Interviewer: The target is a bacterial AB hydrolase-1 domain-containing protein.

Target sequence: MATFVLVHGGGHGGWCYQKVARRLRAAGREVHCPTLTGLGERAHLLNADIDLDTHIQDVVALMTFEGLEDVILVGHSYGGMVITGVADRVAERIRELVYLDAAHPRGGESLEILAPAQMEPTRAMGRTVDGIELVMWPFPGMAGFFGITDPADVAWTEARLTPHPWKCFGQPLRLENGDAAFRLPRTNINCTHALQNSPDEARARQLEGHRNFEIDTGHDLMITEPEAVATMLLEVAG

Starting minibinder: FKNNKELWKIPGVKVLENPGEIVLAFDDDDYIYVAIYTEKGKYVLIRIDKKTKIMSPLFAAKTEEELYRKLQ

Here is the predicted structure of the unmutated complex.
């Protein structure tokens, strides 16, 4: 029976998967929702050296120290950068990758390069605090940035978002093991509006995989539609 | 890393400062548009939904000339 590892996106934490994880666990599944170094409830660990490789190591270490095998590895948004790097390093532990409205990098690509329209203004609104260039999340009204409209969900999310080191978004993905990450089965779960509004090349990238789902909801789909997301993830597990 | 550790030990630390100086504003039936000049020396156009008050950064520009060009 496959184990789920749910990797969050920019400014978030394992907390964002709370409702999805509850549903997966109620279906009898083992679920891990790590919070990446320097974010969420681990914000006290923020430092100048945190980058994409740090976050890849967070997940590799989780999988190694917990002895996880046959993993369905899920990444939301920026988490697509992380899970692709994880798959490169420990492909043998992974049953399938799931890209949850997420970045689809190749080696040498950064989130900044993949999503310049989103990342350019985001960086411009950032600050350098004690030598660390940060994306300053939350900012007022940023629910629109993540596609959350329900007032309770907005309040809940904005209370938990934390600043994110820019290095994570600017660092190119380093791949060490050829095409190991790209030989794994891949499921994509994309938000309908984001997919429809993407240029042809970006859209084609978002659909690369053996299975594609669409859902008509906001970018933070694990918060706006947790039951539907959990159902799709259980279908992946078989 | 001591200083960032101290900053993030305070639950609820928020961006309390104005993210930038307002340099222009205009609206249509549904939205307010505000351009700000940020601490990083960039111009950012922000769209504010009149009903929901949700703010969406739309683009950045390096110069005022580029800002006006992109507004076209």
């Amino acid at each position: 029976m496959a184990t789920f590892v749910l990797v969050h996106g920019g400014g978030h934490g394992g907390w964002c998967y709370q409702k999805v994880a509850r549903r997966l666990r109620a279906a009898g599944r083992e679920v891990h929702c790590p919070t990446l170094t320097g974010l969420g409830e681990r914000a006290h660990l923020l430092n100048a050296d945190i980058d994409l490789d740090t976050h890849i190591q967070d997940v590799v270490a989780l999988m190694t120290f917990e002895g996880l095998e046959d993993v369905i590895l899920v990444g939301h948004s920026y988490g697509g950068m992380v899970i692709t790097g994880v798959a490169d390093r420990v492909a043998e532990r992974i049953r399938e990758l799931v890209y949850l409205d997420a970045a689809h990098p190749r080696g040498g690509e950064s989130l900044e390069i993949l999503a310049p329209a989103q990342m350019e203004p985001t960086r411009a609104m950032g600050r350098t605090v004690d030598g660390i260039e940060l994306v300053m999340w939350p900012f007022p009204g940023m629910a629109g940035f993540f596609g959350i409209t329900d007032p309770a969900d907005v309040a809940w999310t904005e209370a938990r978002l934390t600043p994110h080191p820019w290095k994570c978004f600017g660092q190119p993905l380093r791949l060490e093991n050829g095409d190991a990450a790209f030989r794994l089965p891949r499921t994509n779960i994309n938000c309908t509006h984001a997919l429809q509004n993407s240029p042809d090349e970006a859209r084609a990238r978002q659909l690369e995989g053996h299975r594609n789902f669409e859902i008509d909801t906001g970018h933070d789909l694990m918060i706006t539609e947790p039951e539907a997301v959990a159902t799709m993830l259980l279908e992946v597990a078989g | 890393f001591k200083n960032n550790k101290e900053l993030w030990k305070i639950p609820g630390v928020k961006v309390l400062e104005n993210p930038g100086e307002i340099v222009l504003a205009f609206d249509d039936d549904d939205y307010i548009y505000v351009a700000i000049y940020t601490e990083k020396g960039k111009y950012v156009l922000i769209r504010i939904d009149k009903k929901t008050k949700i703010m969406s950064p739309l683009f950045a520009a390096k110069t005022e000339e580029e800002l006006y060009r992109k507004l076209q």

Every structure and outcome here is a prediction, and nothing rests on measured binding.

What happens when binder methionine 55 goes to lysine?

Designer: Predicted binding is essentially unchanged, so the starting design remains the incumbent. Lys55 keeps a backbone hydrogen bond to target Gly141, adds one to Gly144, and trades contact with Pro140 for Met142. The pose shifts and binder Ile46 leaves target Met125, so gains and losses may cancel.

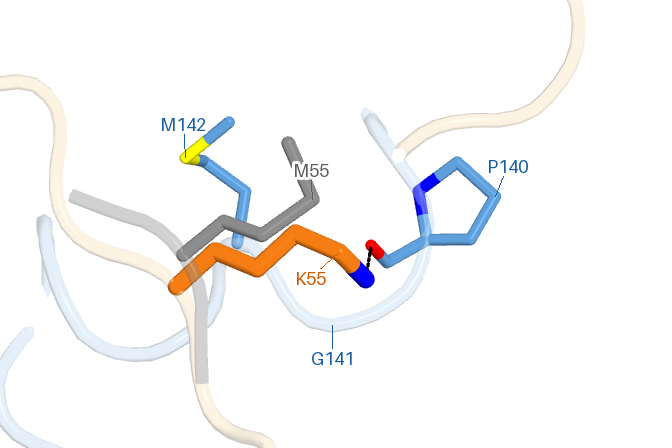
Methionine 55 to lysine, with the old side chain gray, the new one orange, and target Pro140, Gly141 and Met142 blue. Here and below, any dashes link polar atoms that lie close in one sampled model; some don't hold up in repeat predictions, and the text doesn't count them.

Interviewer: And binder proline 19 to methionine?

Designer: Predicted binding is greatly improved, making this the incumbent. Proline touches only target Met125, while methionine also reaches Phe139, plausibly because a long, flexible side chain suits that hydrophobic patch. The binder shifts, bringing its Val15 and Asn18 against target Pro140, though its Met55 loses the hydrogen bond to Gly141.

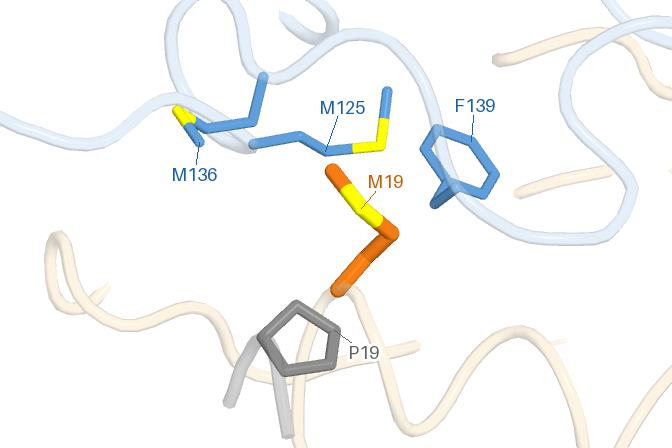
Proline 19 to methionine, beside target Met125, Met136 and Phe139.

Interviewer: What about glutamate 39 to tyrosine with lysine 40 to arginine, in a binder loop?

Designer: The pair comes out far behind in the prediction. Arg40 preserves lysine's interactions, including the salt bridge to target Glu133. Tyr39 still touches target Arg127 but cannot form glutamate's salt bridge with it. That loss is a likely cause, though neither mutation is isolated.

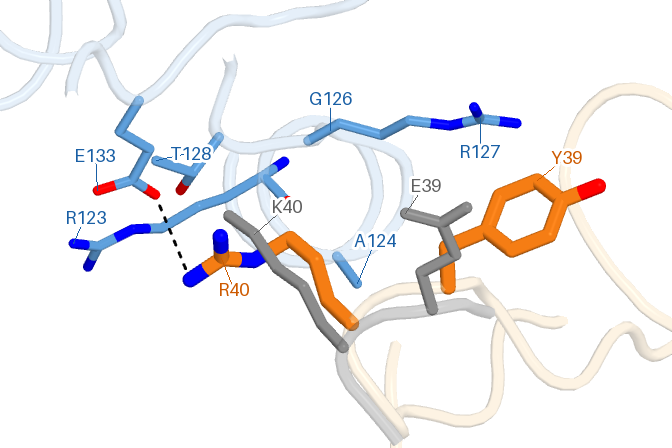
Glutamate 39 to tyrosine and lysine 40 to arginine, near target Arg123, Arg127 and Glu133.

Interviewer: How does valine 15 to isoleucine fare alongside proline 57 to valine?

Designer: That design is expected to be a much weaker binder. Val57, on the fourth strand, adds target Met125 to proline's contacts with Pro121 and Phe145. In the binder's second helix, however, Ile15 loses target Gly141 and Asn18 loses Pro140. Either mutation could be responsible.

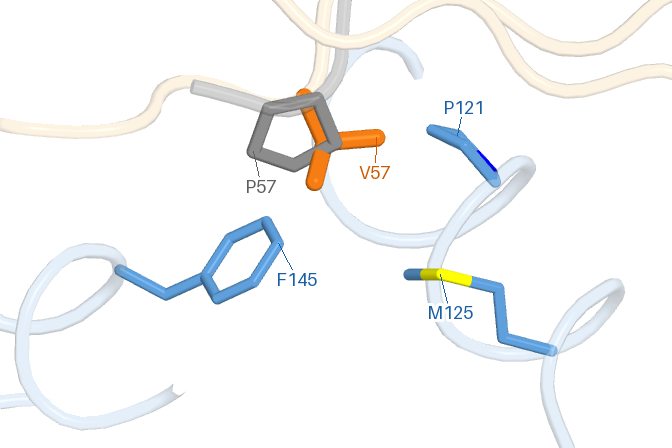
Proline 57 to valine, with target Pro121, Met125 and Phe145.

Interviewer: Alanine 60 to tyrosine, farther along that strand?

Designer: It is predicted to be strongly deleterious. Alanine rests against target Glu120, whereas the tyrosine design cannot be placed reliably. The ring may be too bulky, but there are no dependable contacts to confirm that.

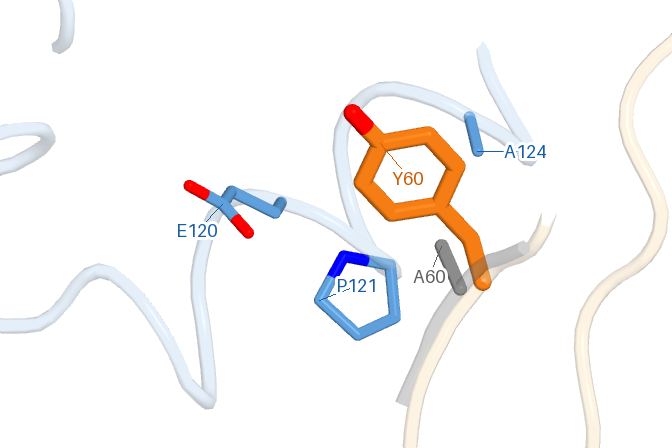
Alanine 60 to tyrosine, near target Glu120, Pro121 and Ala124.

Interviewer: What does proline 57 to phenylalanine do alone?

Designer: Predicted binding is reduced. Like valine, phenylalanine keeps target Pro121 and Phe145 and adds Met125. Reaching Met125 is evidently not sufficient, and the contacts leave the decline unexplained.

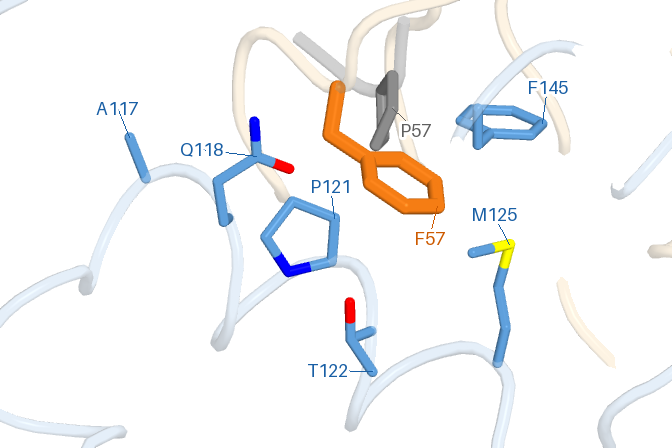
Proline 57 to phenylalanine, with target Pro121, Met125 and Phe145.

Interviewer: And next door, leucine 58 to tyrosine?

Designer: It comes out behind in the prediction. Leucine only grazes target Ala117, and tyrosine finds no lasting partner. The effect may be indirect: binder Pro57 gains target Met125, but binder Asn18 and Met55 lose Pro140 and Phe145, respectively.

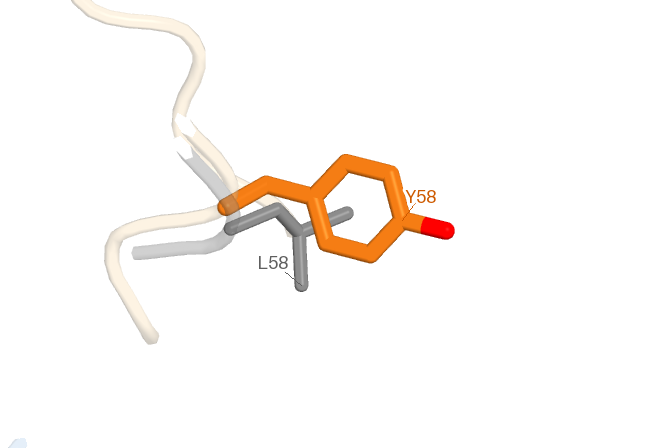
Leucine 58 to tyrosine, with no target residue near enough to show.

Interviewer: Valine 44 to isoleucine, in the third strand?

Designer: Predicted binding is sharply reduced. Valine sits against target Pro121 and Met125, and with isoleucine no trustworthy arrangement of the complex emerges. Perhaps this spot cannot accommodate even one more carbon.

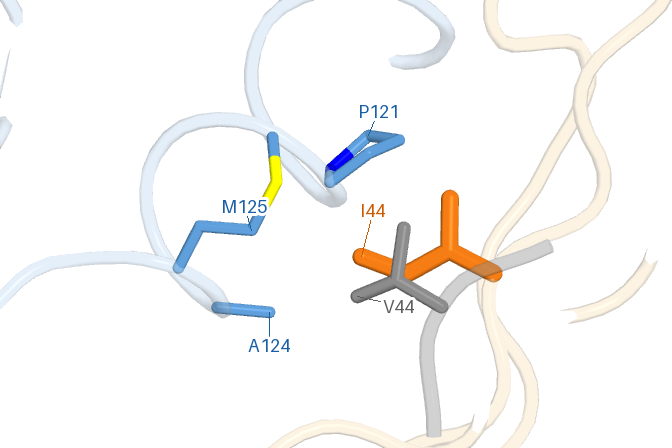
Valine 44 to isoleucine, beside target Pro121, Ala124 and Met125.

Interviewer: What about methionine 55 to lysine again, now with Met19 in the binder?

Designer: This time it is predicted to be beneficial, and it joins the incumbent. Lys55 retains methionine's backbone hydrogen bond to target Gly144 and contact with Phe145, and also nestles against Gly144. The shift that accompanies Met19 gives this position different neighbors, which may be why a previously neutral mutation now helps.

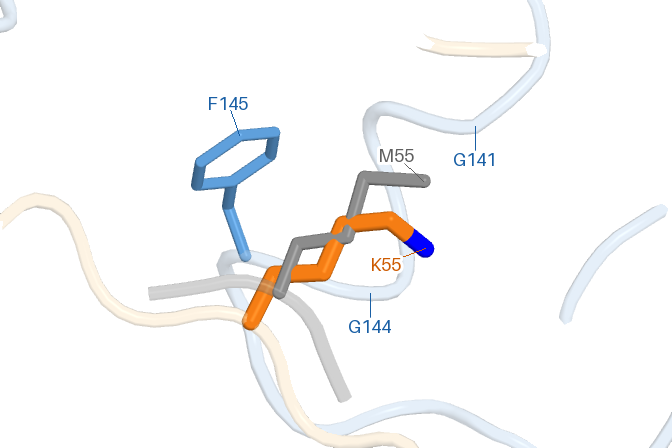
Methionine 55 to lysine, with target Gly141, Gly144 and Phe145.

Interviewer: Valine 15 to proline?

Designer: That is expected to be a weaker binder. Valine's contacts with target Pro140 and Gly141 disappear, and binder Leu16 and Asn18 lose target Phe145 and Phe139, despite gains elsewhere. Proline lacks a backbone amide hydrogen and may distort this helix.

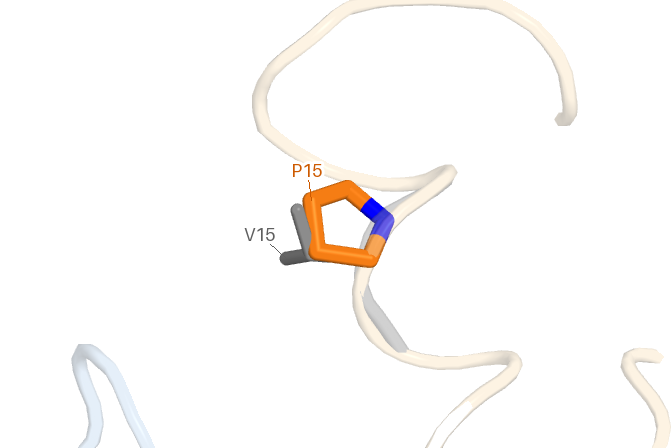
Valine 15 to proline, with the old binder overlaid on the new pose and no target residue close enough to draw.

Interviewer: How about lysine 40 to glutamate together with lysine 55 to methionine?

Designer: The combination is predicted to be strongly deleterious. Glu40 forms a hydrogen bond to the backbone of target Thr128 but gives up the one to Arg123 and the salt bridge with Glu133, which it may now repel. Met55 loses the bond to target Gly144 and merely brushes the surface. Both mutations could contribute.

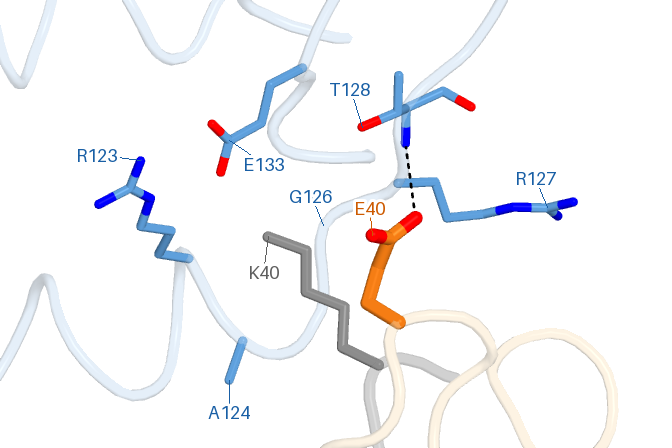
Lysine 40 to glutamate, near target Arg123, Thr128 and Glu133.

Interviewer: Threonine 38 to valine, in the second strand?

Designer: It comes out far behind in the prediction. Threonine touches target Ala124 and Met125 and hydrogen bonds to the Ala124 backbone. Valine, similar in shape but without a hydroxyl, only skims Met125. Nearby hydrogen bonds rearrange too, suggesting that the hydroxyl holds this region in place.

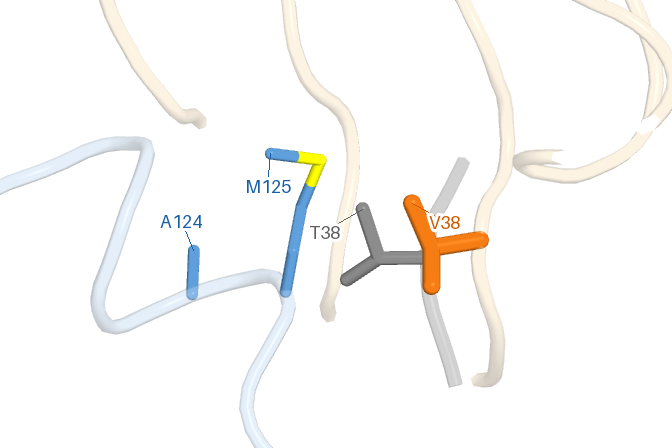
Threonine 38 to valine, beside target Ala124 and Met125.

Interviewer: What of the trial pairing isoleucine 46 to valine with isoleucine 54 to asparagine?

Designer: Predicted binding is reduced. Val46 still meets target Phe145, while Asn54 replaces packing against target Gly147 with a hydrogen bond to its backbone. Binder Ile36 also loses target Met125. The new bond may not repay the nonpolar surface removed by the two mutations.

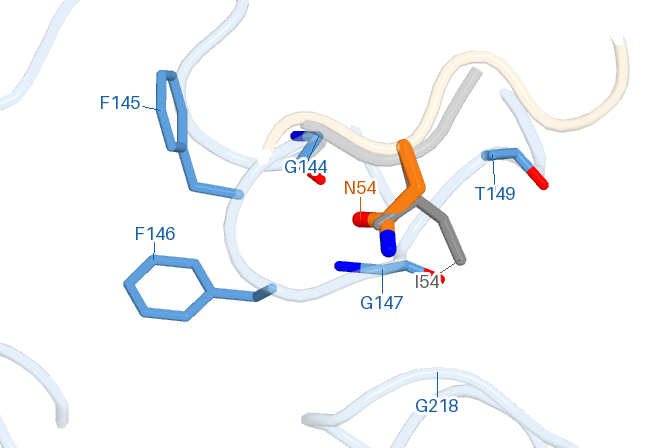
Isoleucine 54 to asparagine, near target Gly144, Gly147 and Thr149.

Interviewer: Tryptophan 8 to tyrosine with proline 57 to leucine?

Designer: This design comes out ahead in the prediction, and both mutations enter the incumbent. Position 8, in the first helix, has no persistent target contact either way. Leu57 adds target Met125 to Pro121 and Phe145, and binder Ala60 gains Pro121. Valine and phenylalanine reach the same partners, so leucine's shape may fit better, but Tyr8 could also contribute.

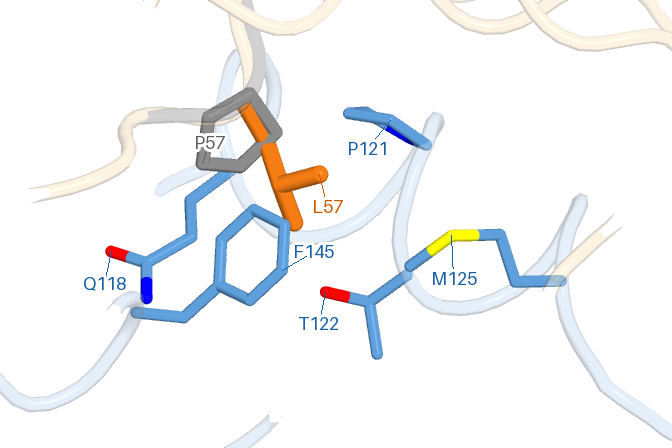
Proline 57 to leucine, with target Pro121, Met125 and Phe145.

Interviewer: Lysine 42 to isoleucine plus isoleucine 54 to leucine?

Designer: Predicted binding is greatly reduced. Ile42 keeps target Ala124, and Leu54 extends from Gly147 to Gly144 and Thr149. Meanwhile the binder's second helix loses contacts with target Gly141, Phe145 and Phe139. That may outweigh the gains, though the two mutations cannot be separated.

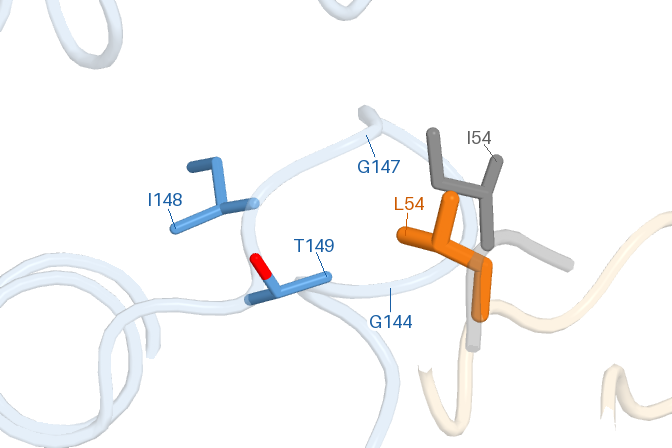
Isoleucine 54 to leucine, beside target Gly144, Gly147 and Thr149.

Interviewer: And isoleucine 54 to phenylalanine by itself?

Designer: It is expected to be a weaker binder. The ring keeps target Gly147 and reaches Thr149, Thr217 and Gly218, but binder Asn18, Met19 and Ile36 lose target Phe139, Met142 and Met125, respectively. The extra reach seems to cost more valuable packing elsewhere.

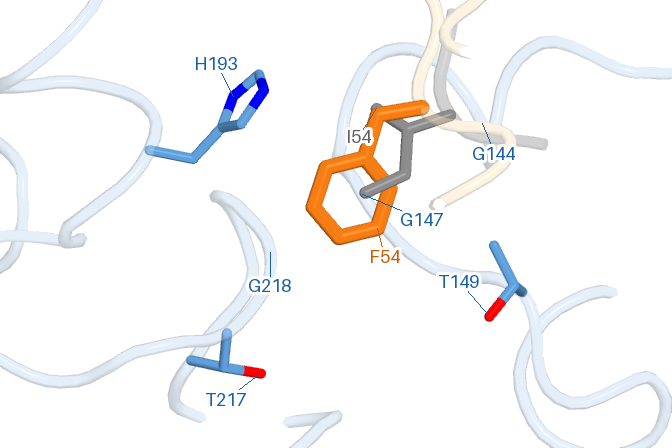
Isoleucine 54 to phenylalanine, with target Gly147, Thr149, Thr217 and Gly218.

Interviewer: Isoleucine 46 to tryptophan, in the third strand?

Designer: That is predicted to be strongly deleterious. Tryptophan gives up target Phe145 for Met125, Phe139 and Gly141. Some other contacts appear, but binder Val15, Leu16 and Asn18 each lose a partner, as though the large ring crowds their helix aside.

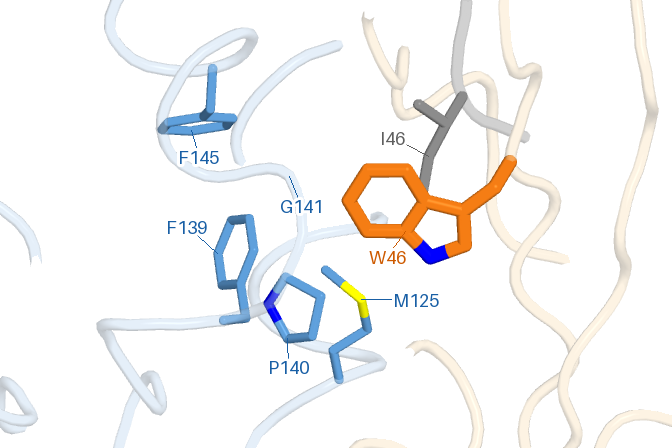
Isoleucine 46 to tryptophan, among target Met125, Phe139, Gly141 and Phe145.

Interviewer: Which design is best overall?

Designer: The incumbent, which carries tryptophan 8 to tyrosine, proline 19 to methionine, methionine 55 to lysine and proline 57 to leucine. It is expected to be a much stronger binder than the start, and its interface is modelled with confidence.

Final sequence: FKNNKELYKIPGVKVLENMGEIVLAFDDDDYIYVAIYTEKGKYVLIRIDKKTKIKSLLFAAKTEEELYRKLQ

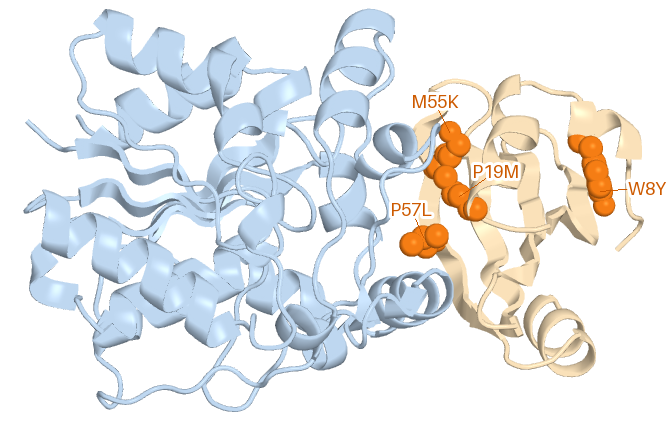
The whole final complex, with the target pale blue, the binder pale orange and the side chains that differ from the start as orange spheres.

Interviewer: What does this target want from a binder?

Designer: The predictions favor well-fitted nonpolar side chains over target Pro121, Met125 and the stretch from Phe139 to Phe145. The clearest case is flexible Met19, which ends up against target Phe139, Gly141, Met142 and Phe145. Binder Val15, Leu16, Asn18, Ile36, Val44, Ile46 and Leu57 share that surface, with Ile54 beside target Gly147 and a small alanine at 60.

For polar anchors, they favor the hydroxyl of binder Thr38 at the target's Ala124 backbone, acidic Glu39 opposite target Arg127, basic Lys40 opposite target Glu133, and Lys55 bonded backbone to backbone with target Gly144.

They disfavor removing those anchors, putting proline at binder position 15, enlarging Val44, or placing aromatic rings at 46, 54, 57, 58 or 60. New contacts tend not to improve predicted binding when the binder's second helix loses its own.